An antibody Fv against a bacterial plasmid stabilization protein

The target is a bacterial plasmid stabilization protein. Its site combines helices, strands and loops, drawing on both ends of the chain. All structures and binding outcomes described here are computational estimates, and none has been measured.

Target sequence: MTVQFHPDAELEFKKAIEYYEQQERGLGIKFSGEVKRVLERIRINPTAWTSISKNLRRSLTNRFPYGILYHYSEANNIIYVVAVMHLHKEPKYWRDRME

Starting antibody: VH: EVQLVQSGAEVKKPGESLKISCKGSGYSFKSYRISWVRQMPGKGLEWMGFIYLYKSYSNYAPSFQGQVTISADKSISTAYLQWSSLKASDTAMYYCARNRWKKFTDFFDSWGQGTLVTVSS VL: DIQMTQSPSSLSASVGDRVTITCRASQSIGINLAWYQQKPGKAPKLLIYAASTLQSGVPSRFSGSGSGTDFTLTISSLQPEDFATYYCQQRNGMRYTFGQGTKVEIK

Here is the predicted structure of the unmutated complex.
């Protein structure tokens, strides 16, 4: 099972890591580690989370206000990370990433 | 129709500066990445970097980091590739290309015509 | 970074031949692979994206297949206008890699 990021989702992830590291030394590493653990749980069971919209599912981080928005392609056996979304962002700002 | 129109060929001497351009039309310019691709004489394609205009974010391939500057002017839908001090080894064809996201994949769907840069004494 | 290896580096073929070009990724890229054609003095032209999806306006004699690490571009019946250099391309993270190219020449 392969995990691939939309380029904007990867940028969101990198900028969030930078933000947390600026808040406290080592916090960006903790954030990154939690996101990676969420992605591993998604890889093991990609349909474990309820769809929140057509072809889109969301898994939440535990200690951070972030959701991992993803699309599972069963045909291609790929997890597409659509957004690394701060939960206070406007809903559906990621919509054009679902093309 | 999506079009990318590049500035004309350049003949330069080592040590000179240069800024070449790529003007996009027929689409929402700031919503897409523009990549620059180098092709040295008789050689293959090398991705140099991109700019994402919506976020004003540039990213470079490692071998080009610090060697060139990729920038843009959103008001005129134009991306730029710039050298502060050209070398003879910068002699190449330079293409701009629009990054496209479709079917969850990323590829270059439109290309500029190329700008030949010749650097010689 | 992911390395992309094309085979062969060049080939000679006759009009009407079936031509096969391969591209191998150093790790899985799913279907995030595109093929381009480049004629001398011209910009590259997109042929195939998402490993197997034909770009609009590209003749149906071109086809792509594969997923993961091994990919193939096939020209079912080579035409005179198909003598060119072909490149595969992938994305990993925020970086893009082309194969070394395959030059298809007339025999």
């Amino acid at each position: 099972m392969t995990v691939q990021f939309h380029p904007d989702a990867e940028l969101e992830f990198k900028k969030a890591i930078e933000y947390y590291e600026q808040q406290e030394r080592g916090l960006g590493i903790k954030f990154s580690g939690e996101v990676k653990r969420v992605l591993e749980r998604i890889r093991i069971n990609p349909t474990a989370w309820t769809s929140i919209s057509k072809n889109l599912r969301r898994s939440l981080t535990n200690r951070f206000p972030y959701g991992i928005l993803y699309h599972y392609s069963e045909a291609n056996n790929i997890i597409y990370v659509v957004a690394v979304m701060h939960l206070h962002k406007e809903p559906k700002y990621w919509r054009d990433r679902m093309e | 129709e999506v079009q990318l129109v590049q500035s004309g060929a350049e003949v330069k001497k080592p040590g000179e500066s240069l800024k070449i351009s790529c003007k996009g039309s027929g689409y929402s310019f700031k919503s897409y990445r523009i990549s620059w691709v180098r092709q040295m004489p008789g050689k293959g394609l090398e991705w140099m970097g991109f700019i994402y205009l919506y976020k004003s974010y540039s990213n470079y391939a490692p071998s080009f980091q610090g060697q060139v500057t990729i920038s843009a002017d959103k008001s005129i839908s134009t991306a730029y590739l710039q050298w502060s001090s050209l070398k003879a080894s910068d002699t190449a064809m330079y293409y701009c290309a629009r990054n496209r996201w479709k079917k969850f994949t990323d590829f270059f769907d439109s290309w500029g015509q190329g700008t030949l840069v010749t650097v010689s004494s | 970074d992911i390395q992309m290896t094309q085979s062969p580096s060049s080939l000679s073929a006759s009009v009407g031949d079936r031509v096969t070009i391969t591209c191998r990724a150093s790790q899985s890229i799913g279907i995030n692979l595109a093929w381009y054609q480049q004629k001398p003095g011209k910009a590259p032209k997109l042929l195939i994206y998402a490993a197997s999806t034909l770009q609009s306006g590209v003749p149906s004699r071109f086809s792509g297949s594969g997923s993961g690490t091994d990919f193939t571009l096939t020209i079912s019946s080579l035409q005179p206008e198909d003598f060119a250099t072909y490149y595969c391309q992938q994305r990993n993270g925020m970086r893009y890699t082309f194969g070394q190219g395959t030059k298809v020449e007339i025999k």

Numbering is sequential along each chain, not by an antibody scheme. In the starting model, heavy-chain CDR-H2 meets target Asp8 and Leu11, while CDR-H3 reaches target His6, Pro7, His71, Tyr80 and Arg97 through Glu99. The light chain lies against the target's N-terminal strand and helix. Each candidate is made from, and compared with, the template, meaning the best design so far.

1. Heavy-chain p.Lys102Gly/light-chain p.Ile31Arg is predicted to diminish binding sharply. In the template, the lysine grazes target Glu99, and the isoleucine skirts target Asn76, Ile78 and Tyr80. The candidate cannot be placed reliably. Glycine may loosen the loop, or arginine may suit a partly nonpolar patch poorly.

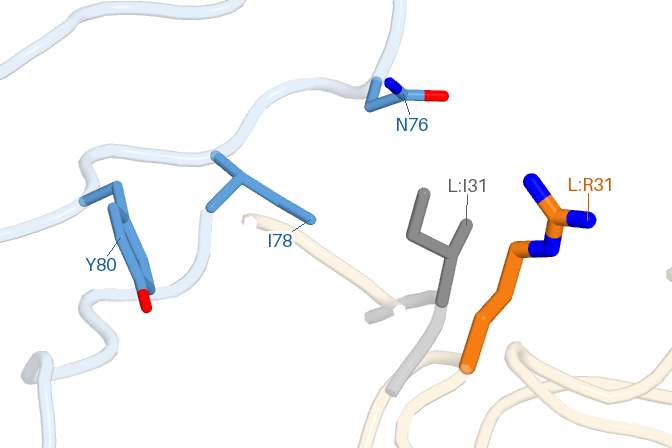
Light-chain p.Ile31Arg is shown with the old side chain gray, the new one orange, and target Asn76, Ile78 and Tyr80 blue. Only one of the repeated predictions is pictured each time, with dashes for its possible hydrogen bonds; the text goes by what most predictions agree on, which may be fewer bonds.

2. With heavy-chain p.Lys103Tyr/light-chain p.Gly93Ser, predicted affinity decreases. The lysine forms a backbone-to-backbone hydrogen bond with target Glu99, and the glycine brushes target Glu10. Tyrosine could in principle keep that bond, so with the new arrangement uncertain, the contacts leave the decline unexplained.

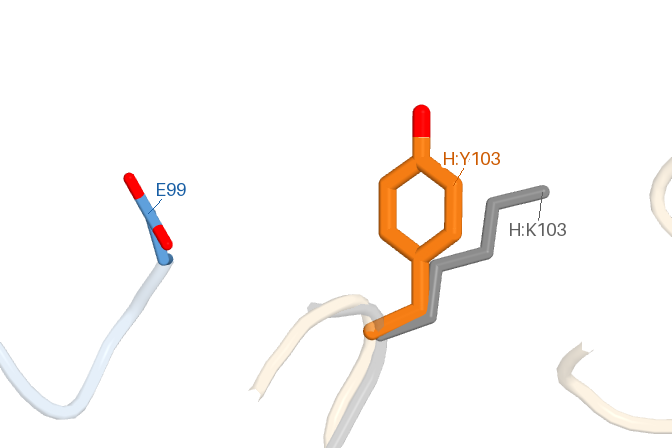
Heavy-chain p.Lys103Tyr appears beside target Glu99.

3. Heavy-chain p.Tyr52Phe/light-chain p.Arg91Thr leaves predicted affinity essentially unchanged, and the template stays. Phenylalanine still rests against target Asp8 and Leu11 but cannot hydrogen-bond to Asp8. Threonine gives up the arginine's contacts with target Phe5 and Pro7. New packing elsewhere, including heavy-chain Phe50 against target Leu11, may offset these losses.

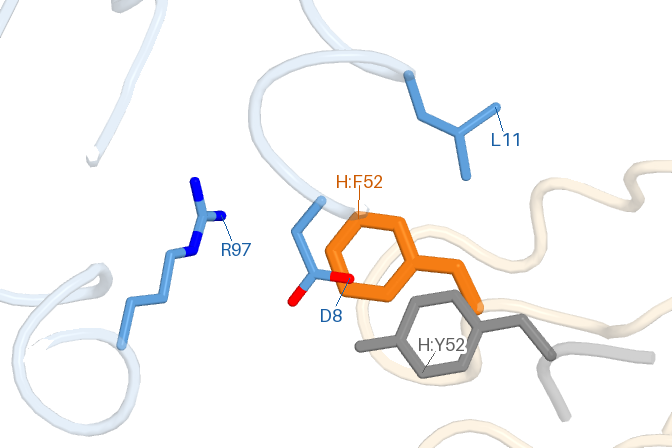
Heavy-chain p.Tyr52Phe is drawn with target Asp8, Leu11 and Arg97.

4. The predicted effect of heavy-chain p.Lys55Asp/p.Asp106Asn is strongly negative. The original lysine leans on target Leu11, while the original aspartate only skims target Pro7. No dependable pose emerges. A short, charged side chain at position 55 may be a poor neighbour for leucine, though either substitution could be responsible.

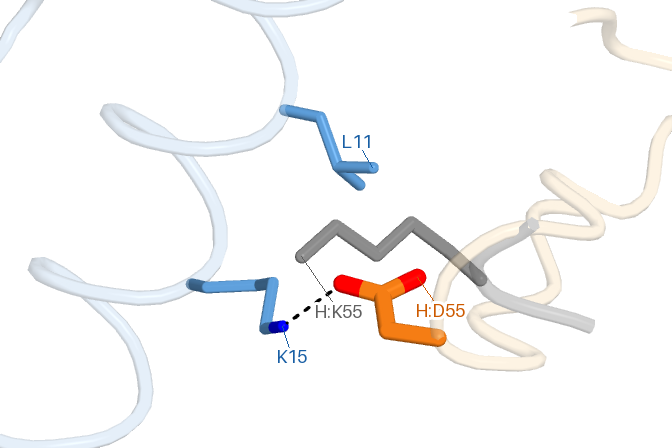
Heavy-chain p.Lys55Asp is shown with target Leu11 and Lys15.

5. Under heavy-chain p.Trp101Phe/light-chain p.Ile29Thr, the modelled interface deteriorates. Tryptophan spans target His6, Pro7 and Arg97 and hydrogen-bonds to the Arg97 backbone, while the isoleucine's backbone bonds to target Gln4. The new contacts are uncertain, but phenylalanine's smaller ring and lack of a side-chain donor are plausible costs.

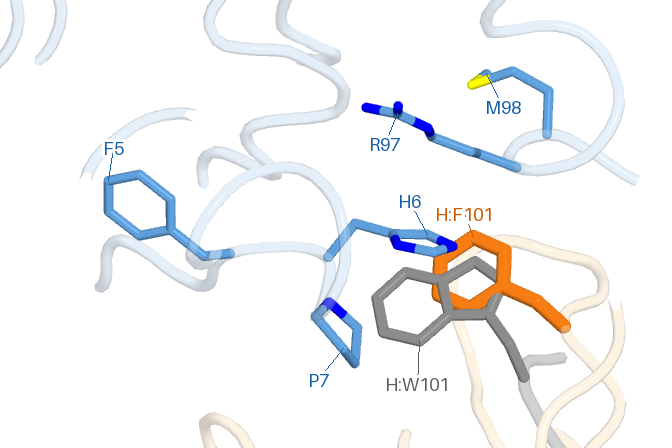
Heavy-chain p.Trp101Phe appears with target Phe5, His6, Pro7, Arg97 and Met98.

6. Heavy-chain p.Ser58Thr is about level by the score and is not kept. Serine has no lasting contact, and threonine just reaches target Leu11. Heavy-chain Phe50 and Tyr57 gain packing, while heavy-chain Phe104 leaves target Met98 and light-chain Ile29 loses its bond to target Gln4. These shifts may cancel.

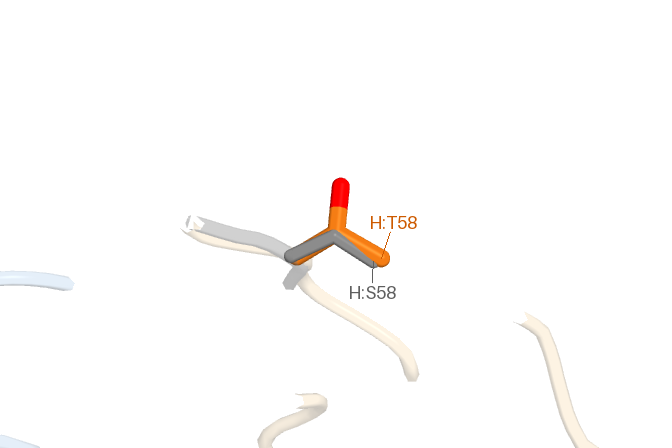
Heavy-chain p.Ser58Thr is shown with the old binder laid onto the new pose.

7. Heavy-chain p.Lys55Thr is inferior by the score. This single substitution leaves no trustworthy pose and shows that position 55 matters in this template. Lysine's long methylene chain may cover target Leu11 in a way that neither threonine nor the earlier aspartate can.

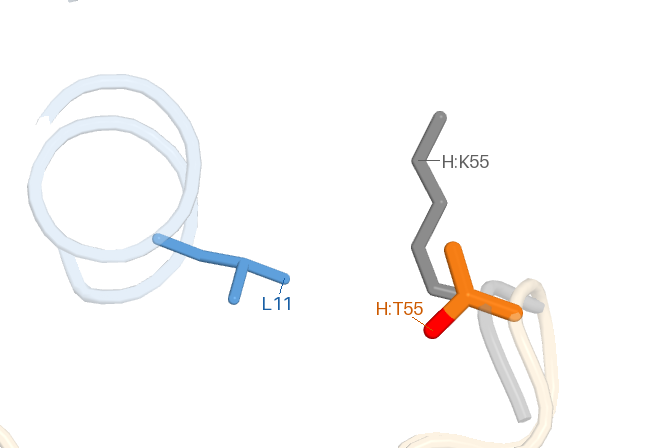
Heavy-chain p.Lys55Thr is laid onto the template's pose beside target Leu11.

8. With heavy-chain p.Trp101Leu/light-chain p.Gly30Tyr, predicted affinity decreases steeply. The candidate's placement is unresolved. Leucine lacks the broad indole that covers target His6, Pro7 and Arg97, and tyrosine adds bulk where glycine grazes target Gln4 and Ile78. Either could contribute.

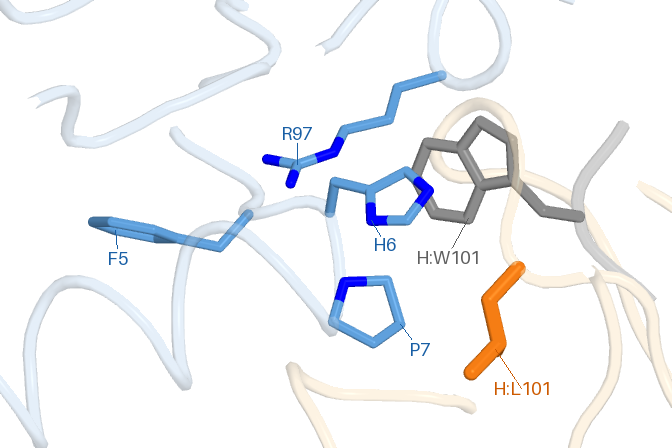
Heavy-chain p.Trp101Leu is laid onto the template's pose with target Phe5, His6, Pro7 and Arg97.

9. Heavy-chain p.Leu53Ile/light-chain p.Gly30Glu is predicted to boost binding, and the candidate becomes the template. Neither residue at position 53 holds a contact, and glutamate adds only a glancing approach to target Thr2. Heavy-chain Tyr52 switches its hydrogen bond from target Asp8 to Arg97, while heavy-chain Phe50 and Tyr57 gain packing on target Leu11 and Lys15, respectively. Similar packing accompanies the neutral candidates, so it does not by itself explain the gain.

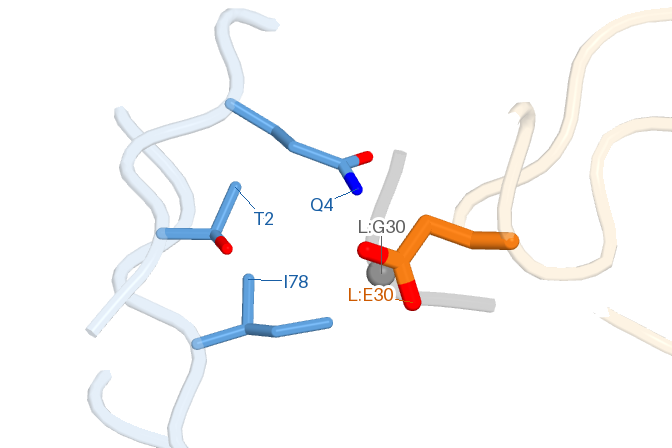
Light-chain p.Gly30Glu is drawn with target Thr2, Gln4 and Ile78.

10. Heavy-chain p.Trp101Gln/light-chain p.Gly93Ile is far inferior by the score. No reliable complex is obtained. Glutamine can donate a hydrogen bond but offers no aromatic face to target His6, Pro7 and Arg97. Isoleucine may also crowd the spot where glycine approaches target Pro7 and Glu10.

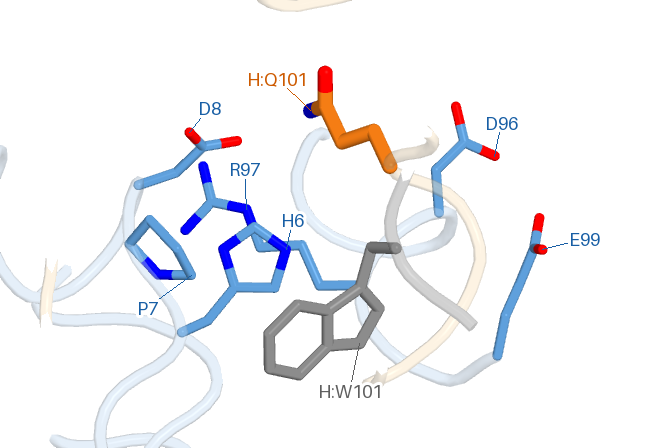
Heavy-chain p.Trp101Gln is laid onto the template's pose among target residues including His6, Pro7 and Arg97.

11. With heavy-chain p.Phe50Val, the modelled interface improves, and the substitution is carried forward. Valine gives up the ring's contacts with target Pro7 and Leu11, but heavy-chain Tyr52, Lys55 and Phe104 gain packing on target Pro7, Leu11 and Met98, respectively. The smaller residue may let the loops settle differently, outweighing the loss of the heavy-chain Arg33 salt bridge to target Asp8 and the heavy-chain Tyr52 bond to target Arg97.

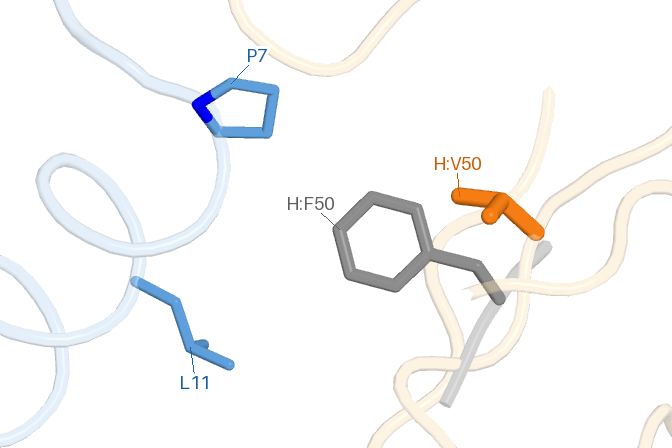
Heavy-chain p.Phe50Val appears with target Pro7 and Leu11.

12. Heavy-chain p.Arg100Trp/p.Trp101Asn has a strongly negative predicted effect. It removes both the arginine that pairs with target Glu99 and the indole lying against target His6, Pro7 and Arg97. The resulting geometry is uncertain, but a tryptophan one position earlier apparently cannot make up for both.

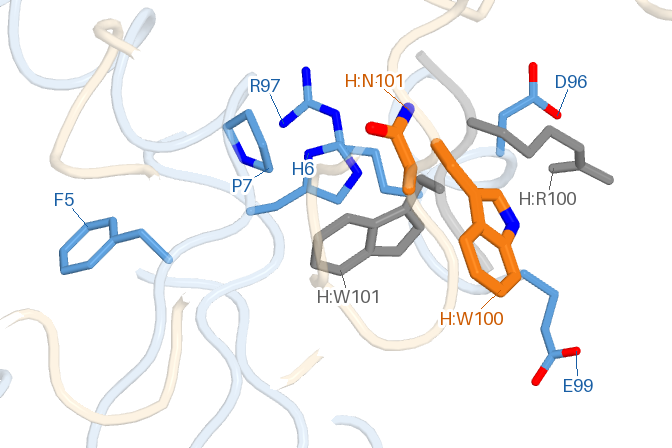
Heavy-chain p.Arg100Trp/p.Trp101Asn is shown with target residues including His6, Pro7, Arg97 and Glu99.

13. For heavy-chain p.Tyr57Glu/light-chain p.Gly93Leu, predicted affinity decreases greatly. Glutamate forms a salt bridge with target Lys15 but loses the tyrosine's hold on target Leu11, and the new leucine merely brushes target Glu10. Heavy-chain Lys55 and Phe104 also leave target Leu11 and Met98, respectively. Although light-chain Arg91 gains a salt bridge to target Glu10, the added charge pairs seem a poor exchange for nonpolar packing.

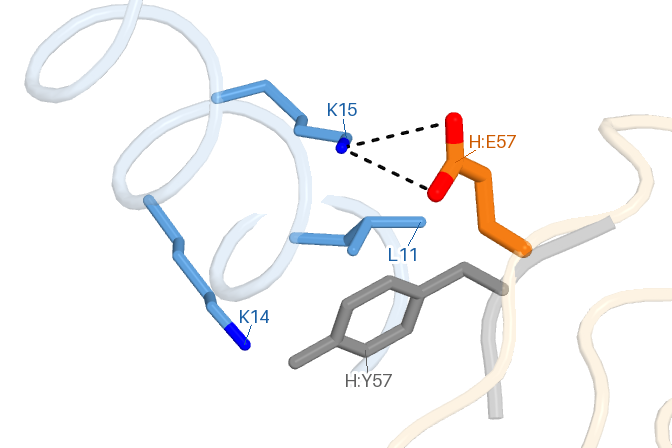
Heavy-chain p.Tyr57Glu is drawn with target Leu11, Lys14 and Lys15.

14. Light-chain p.Glu30Val has a positive predicted effect and enters the template. The glutamate, by this stage, hydrogen-bonds to target Thr2 and rests on target Ile78. Valine keeps only the Ile78 contact, while heavy-chain Tyr57 gains one with target Lys14. A compact hydrocarbon probably suits that isoleucine better than a carboxylate does.

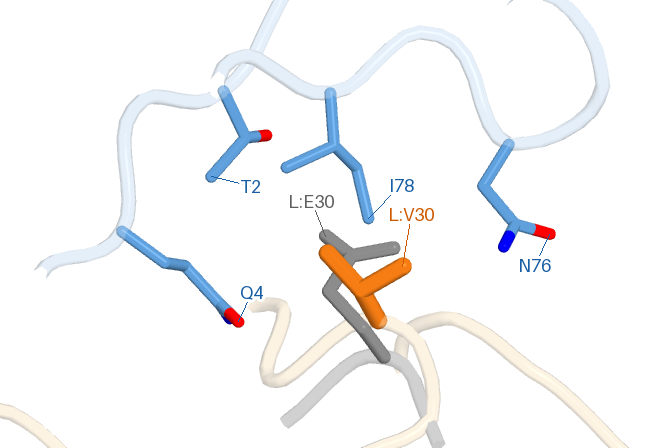
Light-chain p.Glu30Val appears with target Thr2, Gln4, Asn76 and Ile78.

15. With heavy-chain p.Phe104Thr/light-chain p.Val30Leu, the modelled interface deteriorates severely. Phenylalanine nestles against target His71, Tyr80 and Met98, with a backbone bond to Glu99, and valine meets target Ile78. The candidate has no well-defined placement. Threonine is probably too small to replace the ring, although the longer leucine may contribute.

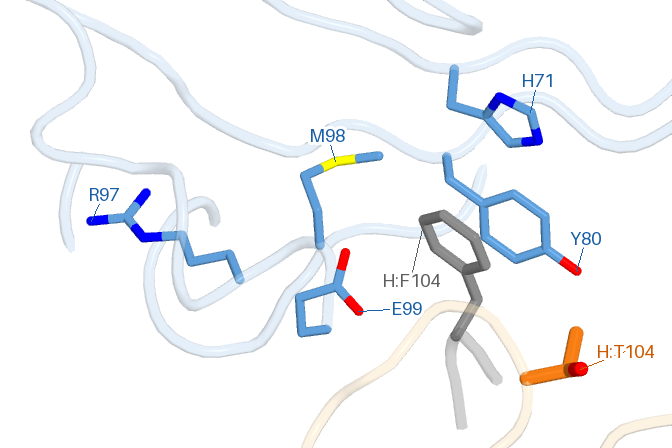
Heavy-chain p.Phe104Thr is shown with target His71, Tyr80, Arg97, Met98 and Glu99.

16. Heavy-chain p.Tyr32Leu/p.Val50Phe is superior by the score and is adopted. Neither position steadily touches the target before or after, so the benefit appears indirect. Heavy-chain Ser31 gains a hydrogen bond to target Asp8, and heavy-chain Tyr52 bonds to the backbone of target Pro7 and Asp8. Some packing disappears, including that of heavy-chain Lys55 on target Leu11. Phenylalanine's return cannot be judged apart from the accompanying leucine.

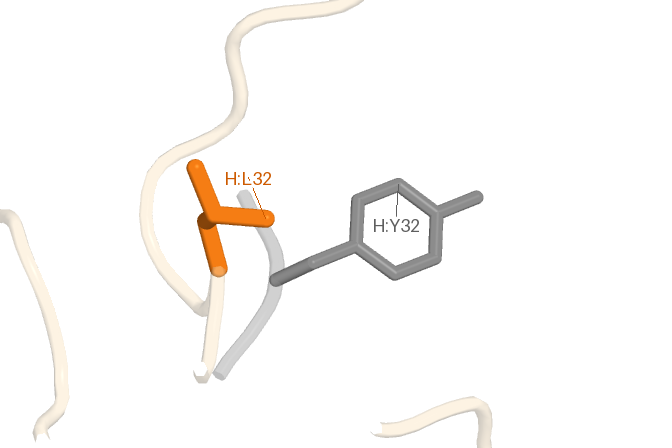
Heavy-chain p.Tyr32Leu is shown in close-up.

Candidate 16 is the best design overall, far superior to the start by the score. It carries heavy-chain p.Tyr32Leu/p.Leu53Ile and light-chain p.Gly30Val, with heavy-chain Phe50 restored.

Final antibody: VH: EVQLVQSGAEVKKPGESLKISCKGSGYSFKSLRISWVRQMPGKGLEWMGFIYIYKSYSNYAPSFQGQVTISADKSISTAYLQWSSLKASDTAMYYCARNRWKKFTDFFDSWGQGTLVTVSS VL: DIQMTQSPSSLSASVGDRVTITCRASQSIVINLAWYQQKPGKAPKLLIYAASTLQSGVPSRFSGSGSGTDFTLTISSLQPEDFATYYCQQRNGMRYTFGQGTKVEIK

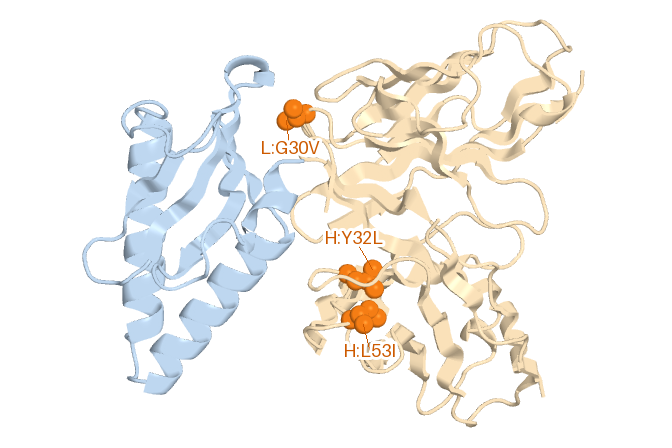
The whole final complex shows the target in pale blue, the binder in pale orange and the side chains that differ from the start as orange spheres.

The predictions favor an interface carried by heavy-chain aromatic residues: Trp101 across target His6, Pro7 and Arg97, Phe104 against target His71, Tyr80 and Met98, and Tyr52 and Tyr57 around target Leu11. Light-chain Met94 adds cover on target Pro7 and Leu11, and light-chain position 30 does best with a compact nonpolar residue beside target Ile78. Hydrogen bonds frame this packing, from heavy-chain Ser31 and Tyr52 to target Asp8, from the heavy-chain Lys103 backbone to target Glu99, and from light-chain Asn32 and Arg91 to target Gln4 and Phe5.

The predictions disfavor replacing heavy-chain Trp101 or Phe104, trading heavy-chain Tyr57 for a charge, and enlarging light-chain Gly93, although each warning rests on paired substitutions. Shortening heavy-chain Lys55 to threonine is unfavorable on its own in the starting design. Overall, the models prefer well-covered nonpolar patches to extra salt bridges gained at their expense.